# Fitting a minibinder to the pocket of a prolyl isomerase

An oily pocket with a charged rim asks two things of a binder. It has to bury nonpolar surface in a shape that fits, and it has to accommodate nearby polar groups that would otherwise be content in water. The site on this bacterial peptidyl-prolyl cis-trans isomerase posed that problem, with an aromatic hollow bordered by glycine-rich and charged loops.

Target sequence: MRISSSLVLAGLLAAPFAAAQAAGPVTTASGLVYESLKDGTGESPKATDTVKVHYKGTFLDGKEFDSSYKRGEPTSFPLNRVIPCWTEGVQRMKPGGKAKLTCPPAIAYGAAGAGGVIPPNATLNFEVELISVGR

Starting minibinder, 91 residues: MSKEKLEQIEAFIKRNKEKLKYLSEEEKEAFALLVAGVDEEKLAEIERQLEEYGYLGFIIILYAEVEKKKFSEEEKKEIIKEVKKLIEKYR

Structure prediction before any mutation:
Amino acid sequence: MRISSSLVLAGLLAAPFAAAQAAGPVTTASGLVYESLKDGTGESPKATDTVKVHYKGTFLDGKEFDSSYKRGEPTSFPLNRVIPCWTEGVQRMKPGGKAKLTCPPAIAYGAAGAGGVIPPNATLNFEVELISVGR
Amino acid sequence: MSKEKLEQIEAFIKRNKEKLKYLSEEEKEAFALLVAGVDEEKLAEIERQLEEYGYLGFIIILYAEVEKKKFSEEEKKEIIKEVKKLIEKYR
Repeated sequence: MRISSSLVLAGLLAAPFAAAQAAGPVTTASGLVYESLKDGTGESPKATDTVKVHYKGTFLDGKEFDSSYKRGEPTSFPLNRVIPCWTEGVQRMKPGGKAKLTCPPAIAYGAAGAGGVIPPNATLNFEVELISVGR
Repeated sequence: MSKEKLEQIEAFIKRNKEKLKYLSEEEKEAFALLVAGVDEEKLAEIERQLEEYGYLGFIIILYAEVEKKKFSEEEKKEIIKEVKKLIEKYR
């Protein structure tokens, strides 16, 4: 009579498929559409942090209304003093990361718009590169 | 810049120093050109916009308005020098 050995210990079947590395955009409860373009590392900023970013803002038709890249330098913001879309969206990022934020008007500049640059009820696209977090 | 204009700009900077400290050196230069290029009524409107639109909205409007202003290179240099000195005074 032959004794079968413990072939069942081949836990290679326990290796989960890591197919989730190519995640598409997600829509959060606020209406933010968040899409990671490049993963960062380290700790995400909190709303009370200052963040240094490169960014580009476009309307839905692709027309650019602002760009820190065009100015040749990053911009720093207290993260709790920007539009709600950014306050939420940049907290999902990590230093060195890049993301696309789609900001419906309710979490951007609403029906009022902003200073004749942002029209009423505008949905805004931002590409944001998180350079650093200053606590 | 006239003495009266510099006094208006200084008062603005003193009232808003906590918000202005987030500006980079280049953003301070853009700010200098903006405030030098507007009258007192427009300067008051800019102060309201800084409060109303948050820091991202202020930067967007700042660069849009500065693109409308025409100064000679010598005027820019003098304006930037004078206003950055005032910003540093209240840092």

All structures and binding effects here were computed, and none has been tested experimentally.

In the starting model, the binder's fourth helix placed L56 among target Y55, F77, V82, I83, W86 and F126. Binder Y22 and Y55 lay against target P78, Y53 and I61 against target A114, and S24, E26 and E27 near target E73. Each design mutated the best sequence so far, called the parent sequence. Residues belong to the binder unless labeled as the target's.

## 1. Y22M/S24E

Relative to the parent sequence, Y22M/S24E probably bound worse in the model. M22, in helix 1, kept the tyrosine's contact with target P78 and added target R81. Loop residue E24 lost the serine's hydrogen bond to target E73 and only grazed target S76. Another acid near that glutamate may have been unwelcome, though the methionine could share the blame.

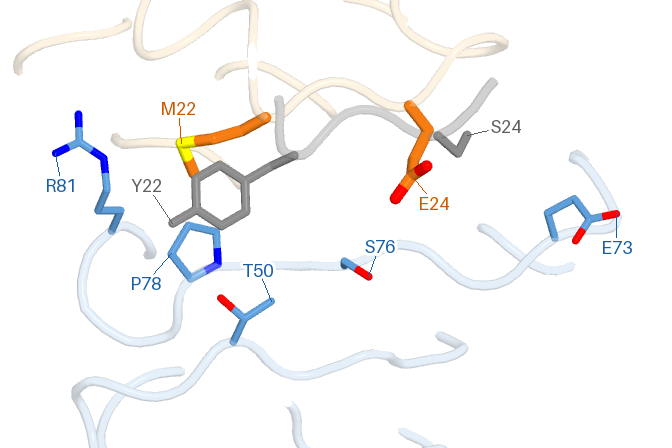
Y22M/S24E near target E73, S76, P78 and R81, with old side chains gray, new ones orange and target residues blue. These views use one predicted model apiece and draw its polar contacts as dashes; some don't hold up in repeat predictions, and the text doesn't count them.

## 2. Y22L/Y63Q

Y22L/Y63Q was predicted to be strongly unfavorable for binding. The tyrosines had rested on target P78 and, from helix 4, target R71. The variant could not be placed reliably, so the cost of losing each ring remained unknown.

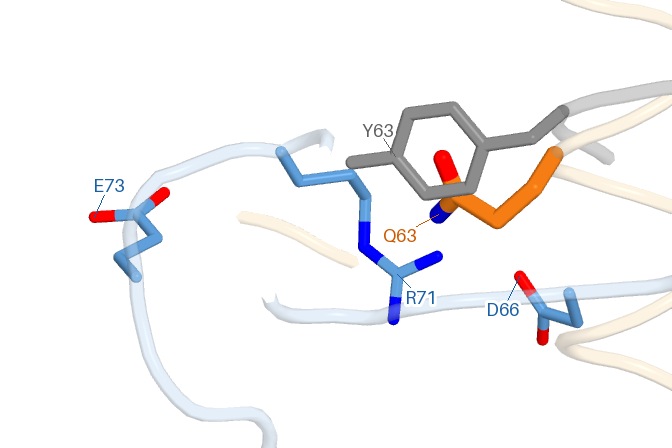
Y63Q beside target D66, R71 and E73.

## 3. Y22L/G54A/L56I

Versus the parent sequence, Y22L/G54A/L56I was expected to bind far worse. No trustworthy complex emerged. Isoleucine branches closer to the backbone than leucine and may have fitted the pocket poorly. However, the ring on target P78 was also gone, and alanine restricted a loop glycine that had brushed target R81.

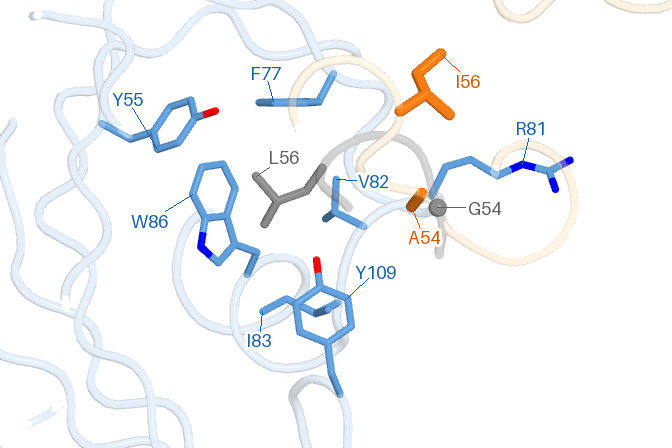
L56I and G54A overlaid on the parent's pose, with target Y55, F77, R81 and W86.

## 4. I61S/Y63Q

In the prediction, I61S/Y63Q seemed to bind much less strongly than the parent sequence, and its position was uncertain. I61 had covered target A114 and G115, while Y63 had met target R71. Two polar replacements plausibly stripped too much packing surface from helix 4.

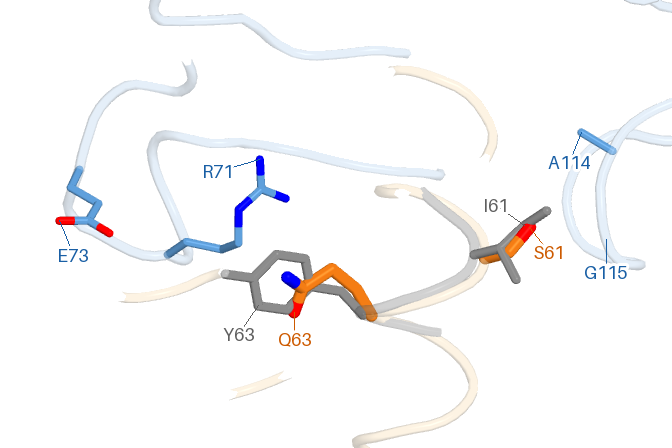
I61S/Y63Q with target R71, E73, A114 and G115.

## 5. S24N/Y53V/I60K

After S24N/Y53V/I60K, the binder showed a large loss in predicted affinity and no dependable binding geometry. S24 had hydrogen-bonded to target E73, Y53 in helix 3 had touched target A114, and I60 had lain against target F65, D66 and V117. Burying lysine on that largely oily patch could be costly despite the aspartate, but it was one of three suspects.

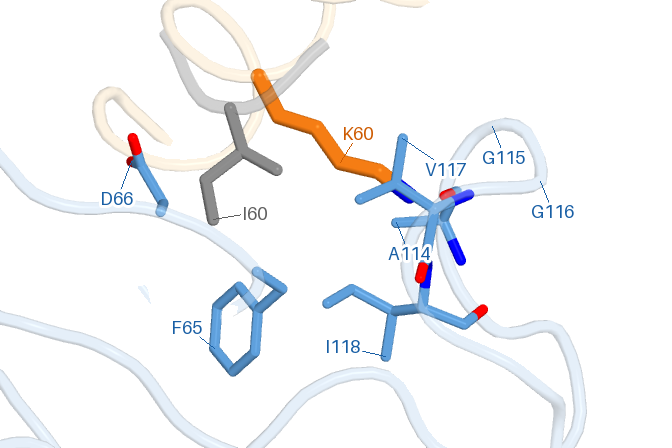
I60K superimposed on the parent's pose, near target F65, D66 and V117.

## 6. E26K/G57A/Y63M

Relative to the parent sequence, E26K/G57A/Y63M probably bound better, according to the model. In helix 2, E26 had sat close to the like-charged target E73. K26 removed that pairing, packed against target R71 and E73, and made a backbone hydrogen bond with the latter. A57 kept the glycine's backbone hydrogen bond to target Y109 and added packing against it, while M63 preserved the contact with target R71.

Less repulsion and a better-filled gap were both plausible contributions, and alanine also suits helices better than glycine. All three mutations were carried forward.

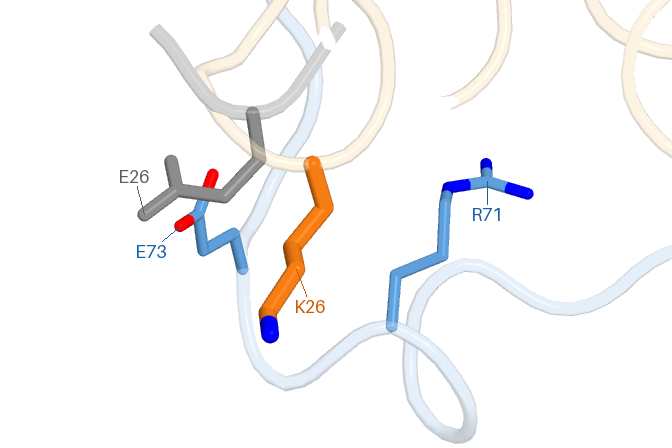
E26K next to target R71 and E73.

## 7. Q49R/Y53S/Y55Q

Q49R/Y53S/Y55Q was computed to be highly unfavorable, with no credible placement on the target. Q49 had only skimmed target G115, but Y53 had met target A114, and Y55 had covered target F77 and P78 while bonding backbone to backbone with target R81. Removing two rings beside the pocket seemed the likelier cause.

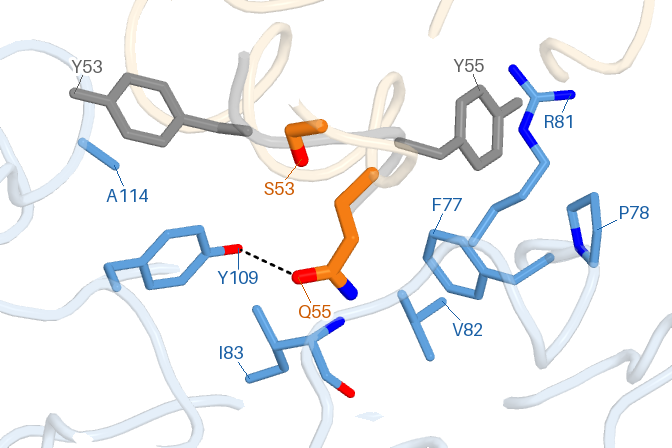
Y55Q and Y53S with target F77, P78, R81 and A114.

## 8. Y22D/Y55S

Versus the parent sequence, Y22D/Y55S bound far worse in the model. D22 still touched target S76, and S55 retained target F77 and the backbone bond to target R81. Both, however, let go of target P78. Aromatic faces stack well on proline, and these small polar residues apparently could not substitute.

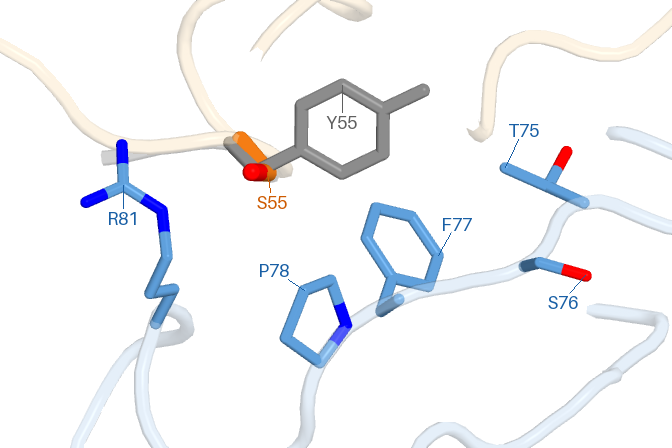
Y55S near target F77, P78 and R81.

## 9. S24T/L50S

The S24T/L50S variant seemed, by prediction, to bind more strongly than the parent sequence. T24 stayed against target E73 but lost the hydrogen bond, and position 50 in helix 3 made no lasting target contact before or after.

The local contacts did not explain the gain. Elsewhere, Q49 and Y53 formed hydrogen bonds to the backbones of target G115 and Y109, respectively, while Y53 left target A114. Helix 3 may have settled differently. Both mutations joined the parent sequence.

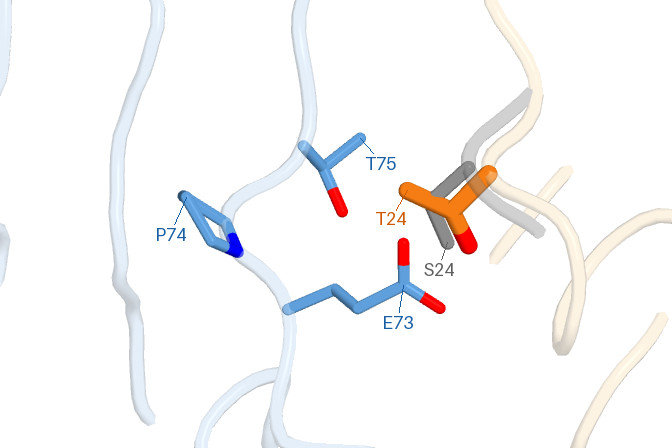
S24T beside target E73, P74 and T75.

## 10. Q49W/Y53W/L56V

After Q49W/Y53W/L56V, predicted affinity fell far below that of the parent sequence. The tryptophans touched target G115 and Y109, respectively, but both hydrogen bonds to the target backbone disappeared. The shorter V56 no longer reached target F126. Extra bulk at the rim apparently could not make up for lost bonds and a shallower fit.

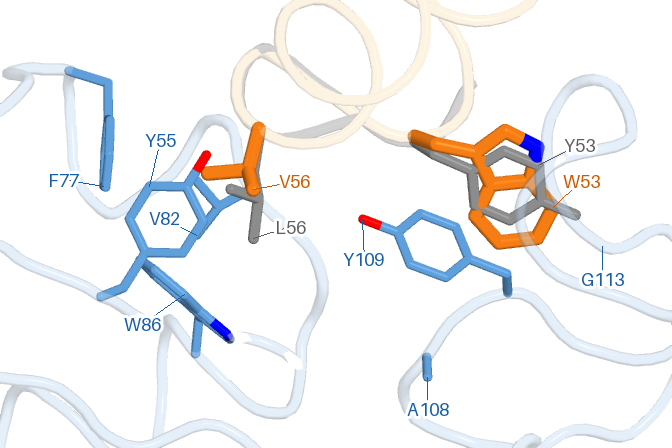
L56V and Y53W with target F77, V82, W86 and Y109.

## 11. E52R/E67K

Relative to the parent sequence, E52R/E67K probably bound better in the calculation. Neither glutamate had held a steady target contact. R52 in helix 3 just brushed target A112, K67 in helix 4 stayed clear, and Y53 gained packing against target I83. Swapping two acids for bases may have helped through longer-range electrostatics, but the contacts offered little explanation. The pair was kept.

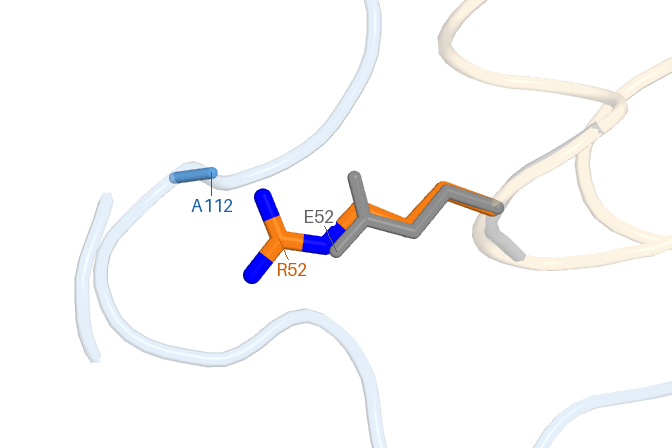
E52R near target A112.

## 12. I61F/E65R

I61F/E65R was predicted to be very unfavorable for binding. F61 touched target A114 and G115 just as isoleucine had, while R65, also in helix 4, lost a faint contact with target G115. A few contacts even appeared elsewhere, leaving the loss unexplained. A rigid ring may have suited this loop poorly.

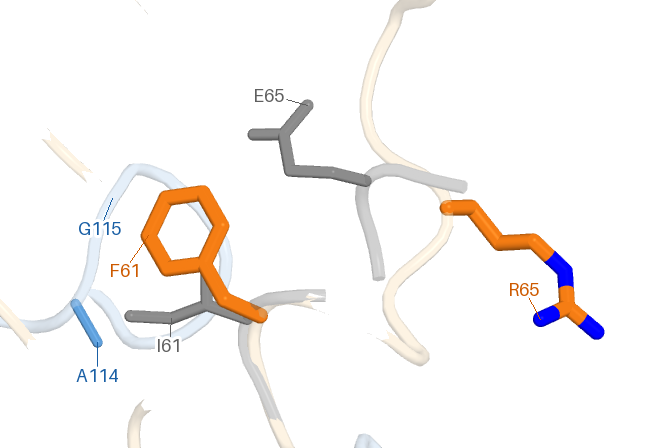
I61F/E65R beside target A114 and G115.

## 13. Y22D/I61W

Versus the parent sequence, Y22D/I61W was expected to bind far worse, and no convincing complex formed. Y22 by then spanned target T50, S76, F77 and P78, a surface aspartate could hardly cover. Tryptophan may also have crowded target A114 and G115.

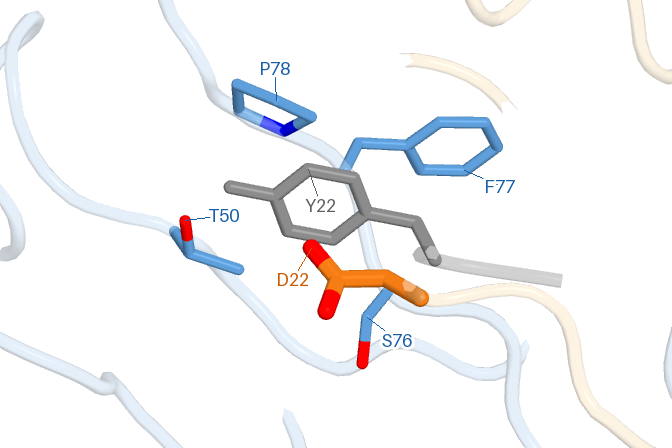
Y22D with target T50, S76, F77 and P78.

## 14. T24R/Y53I/L56Y

The modeled T24R/Y53I/L56Y variant seemed to bind much more weakly than the parent sequence, without a reliable orientation. Isoleucine could not supply Y53's hydrogen bond to target Y109, and tyrosine may have overfilled the leucine's pocket. The effect of arginine beside target E73 could not be separated out.

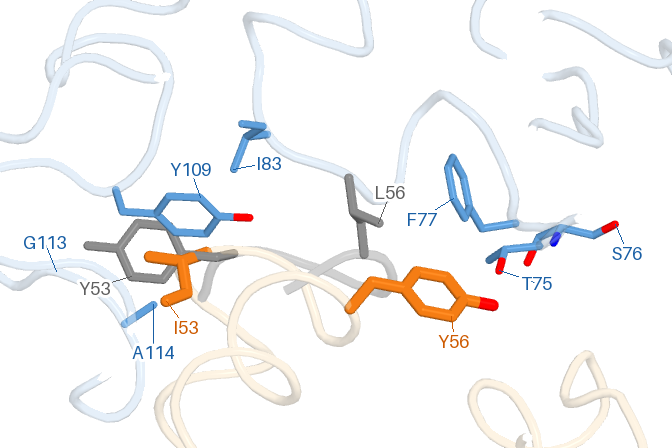
L56Y and Y53I laid over the parent's pose, with target F77, I83 and Y109.

## 15. Y55L/I61V

After Y55L/I61V, the binder showed a loss in predicted affinity. L55 kept target F77 and the backbone bond to target R81, but stopped packing against target P78 and R81. V61 kept target G115 and lost target A114. Both replacements were hydrophobic, which suggested that reach and shape mattered too.

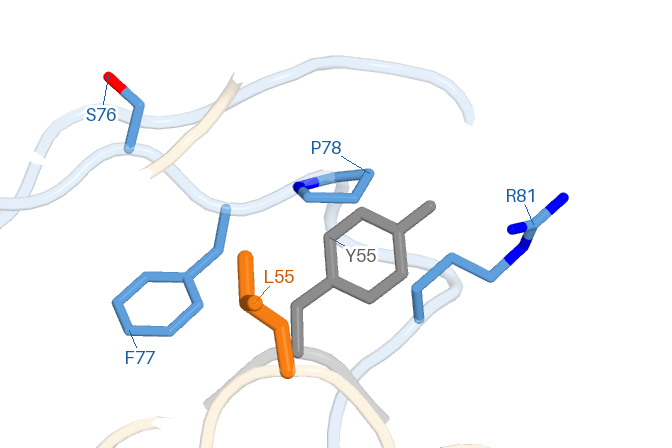
Y55L near target F77, P78 and R81.

## 16. Y53A/I61G

Relative to the parent sequence, Y53A/I61G probably bound far worse in the model. A53 still touched target Y109 but lost the hydrogen bond and the contact with target I83. G61 came away from the target and may also have loosened helix 4. New contacts from R52 to target A112 and G113 apparently did not compensate.

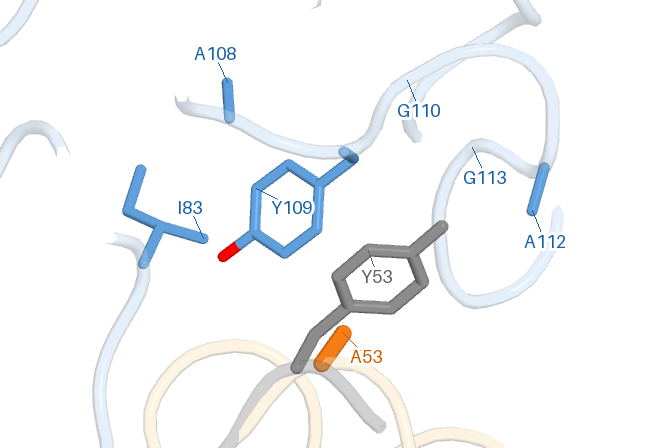
Y53A with target I83, A108 and Y109.

## 17. E25Y/L56H

E25Y/L56H was computed to be unfavorable for binding. In helix 2, Y25 turned a glancing contact with target E73 into a backbone hydrogen bond. H56 hydrogen-bonded to target Y55 and D66 and reached target F126, but lost target V82. The new bonds may not have repaid the cost of taking a polar ring out of water, although histidine was not tested alone.

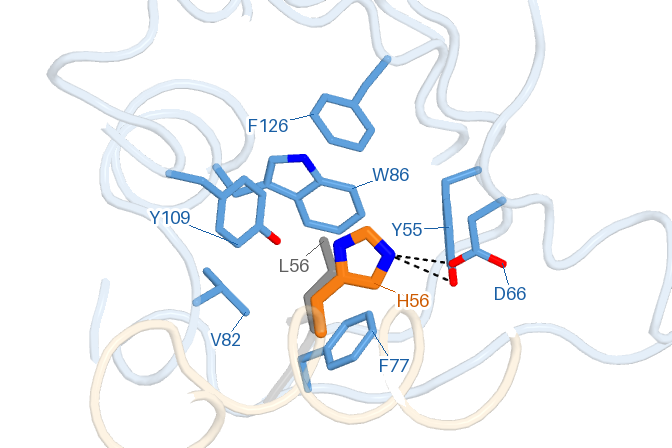
L56H among target Y55, D66, F77, V82, W86 and F126.

## What the predictions favor at this site

The best sequence was design 11, carrying S24T/E26K/L50S/E52R/G57A/Y63M/E67K. It had a confidently modeled interface and was predicted to bind far better than the start.

Its sequence: MSKEKLEQIEAFIKRNKEKLKYLTEKEKEAFALLVAGVDEEKLAEIERQSERYGYLAFIIILMAEVKKKKFSEEEKKEIIKEVKKLIEKYR

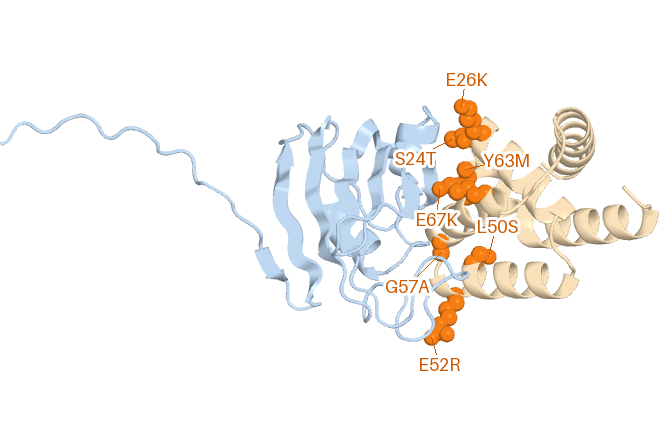
The whole final complex, with the target pale blue, the binder pale orange and side chains that differ from the start as orange spheres.

Because mutations always came in groups, preferences at single positions remain inferences. The predictions favored leucine at 56 in the aromatic pocket, supported by I60 on target F65 and D66, I61 on target A114 and G115, and a small alanine at 57 against target Y109. Around this core they favored tyrosines at 22 and 55 over target F77 and P78, with Y53 and Q49 hydrogen-bonding to the target backbone.

At the charged rim, the favored combination was threonine at 24, lysine at 26 and methionine at 63, with E27 forming a salt bridge to target R71. Basic residues at 52 and 67 also belonged to the best design, for less clear reasons.

The models argued against adding acid near target E73, replacing the tyrosines at 22, 53 and 55, putting polar residues at 56 or 60, and making 56 or 61 either larger or smaller.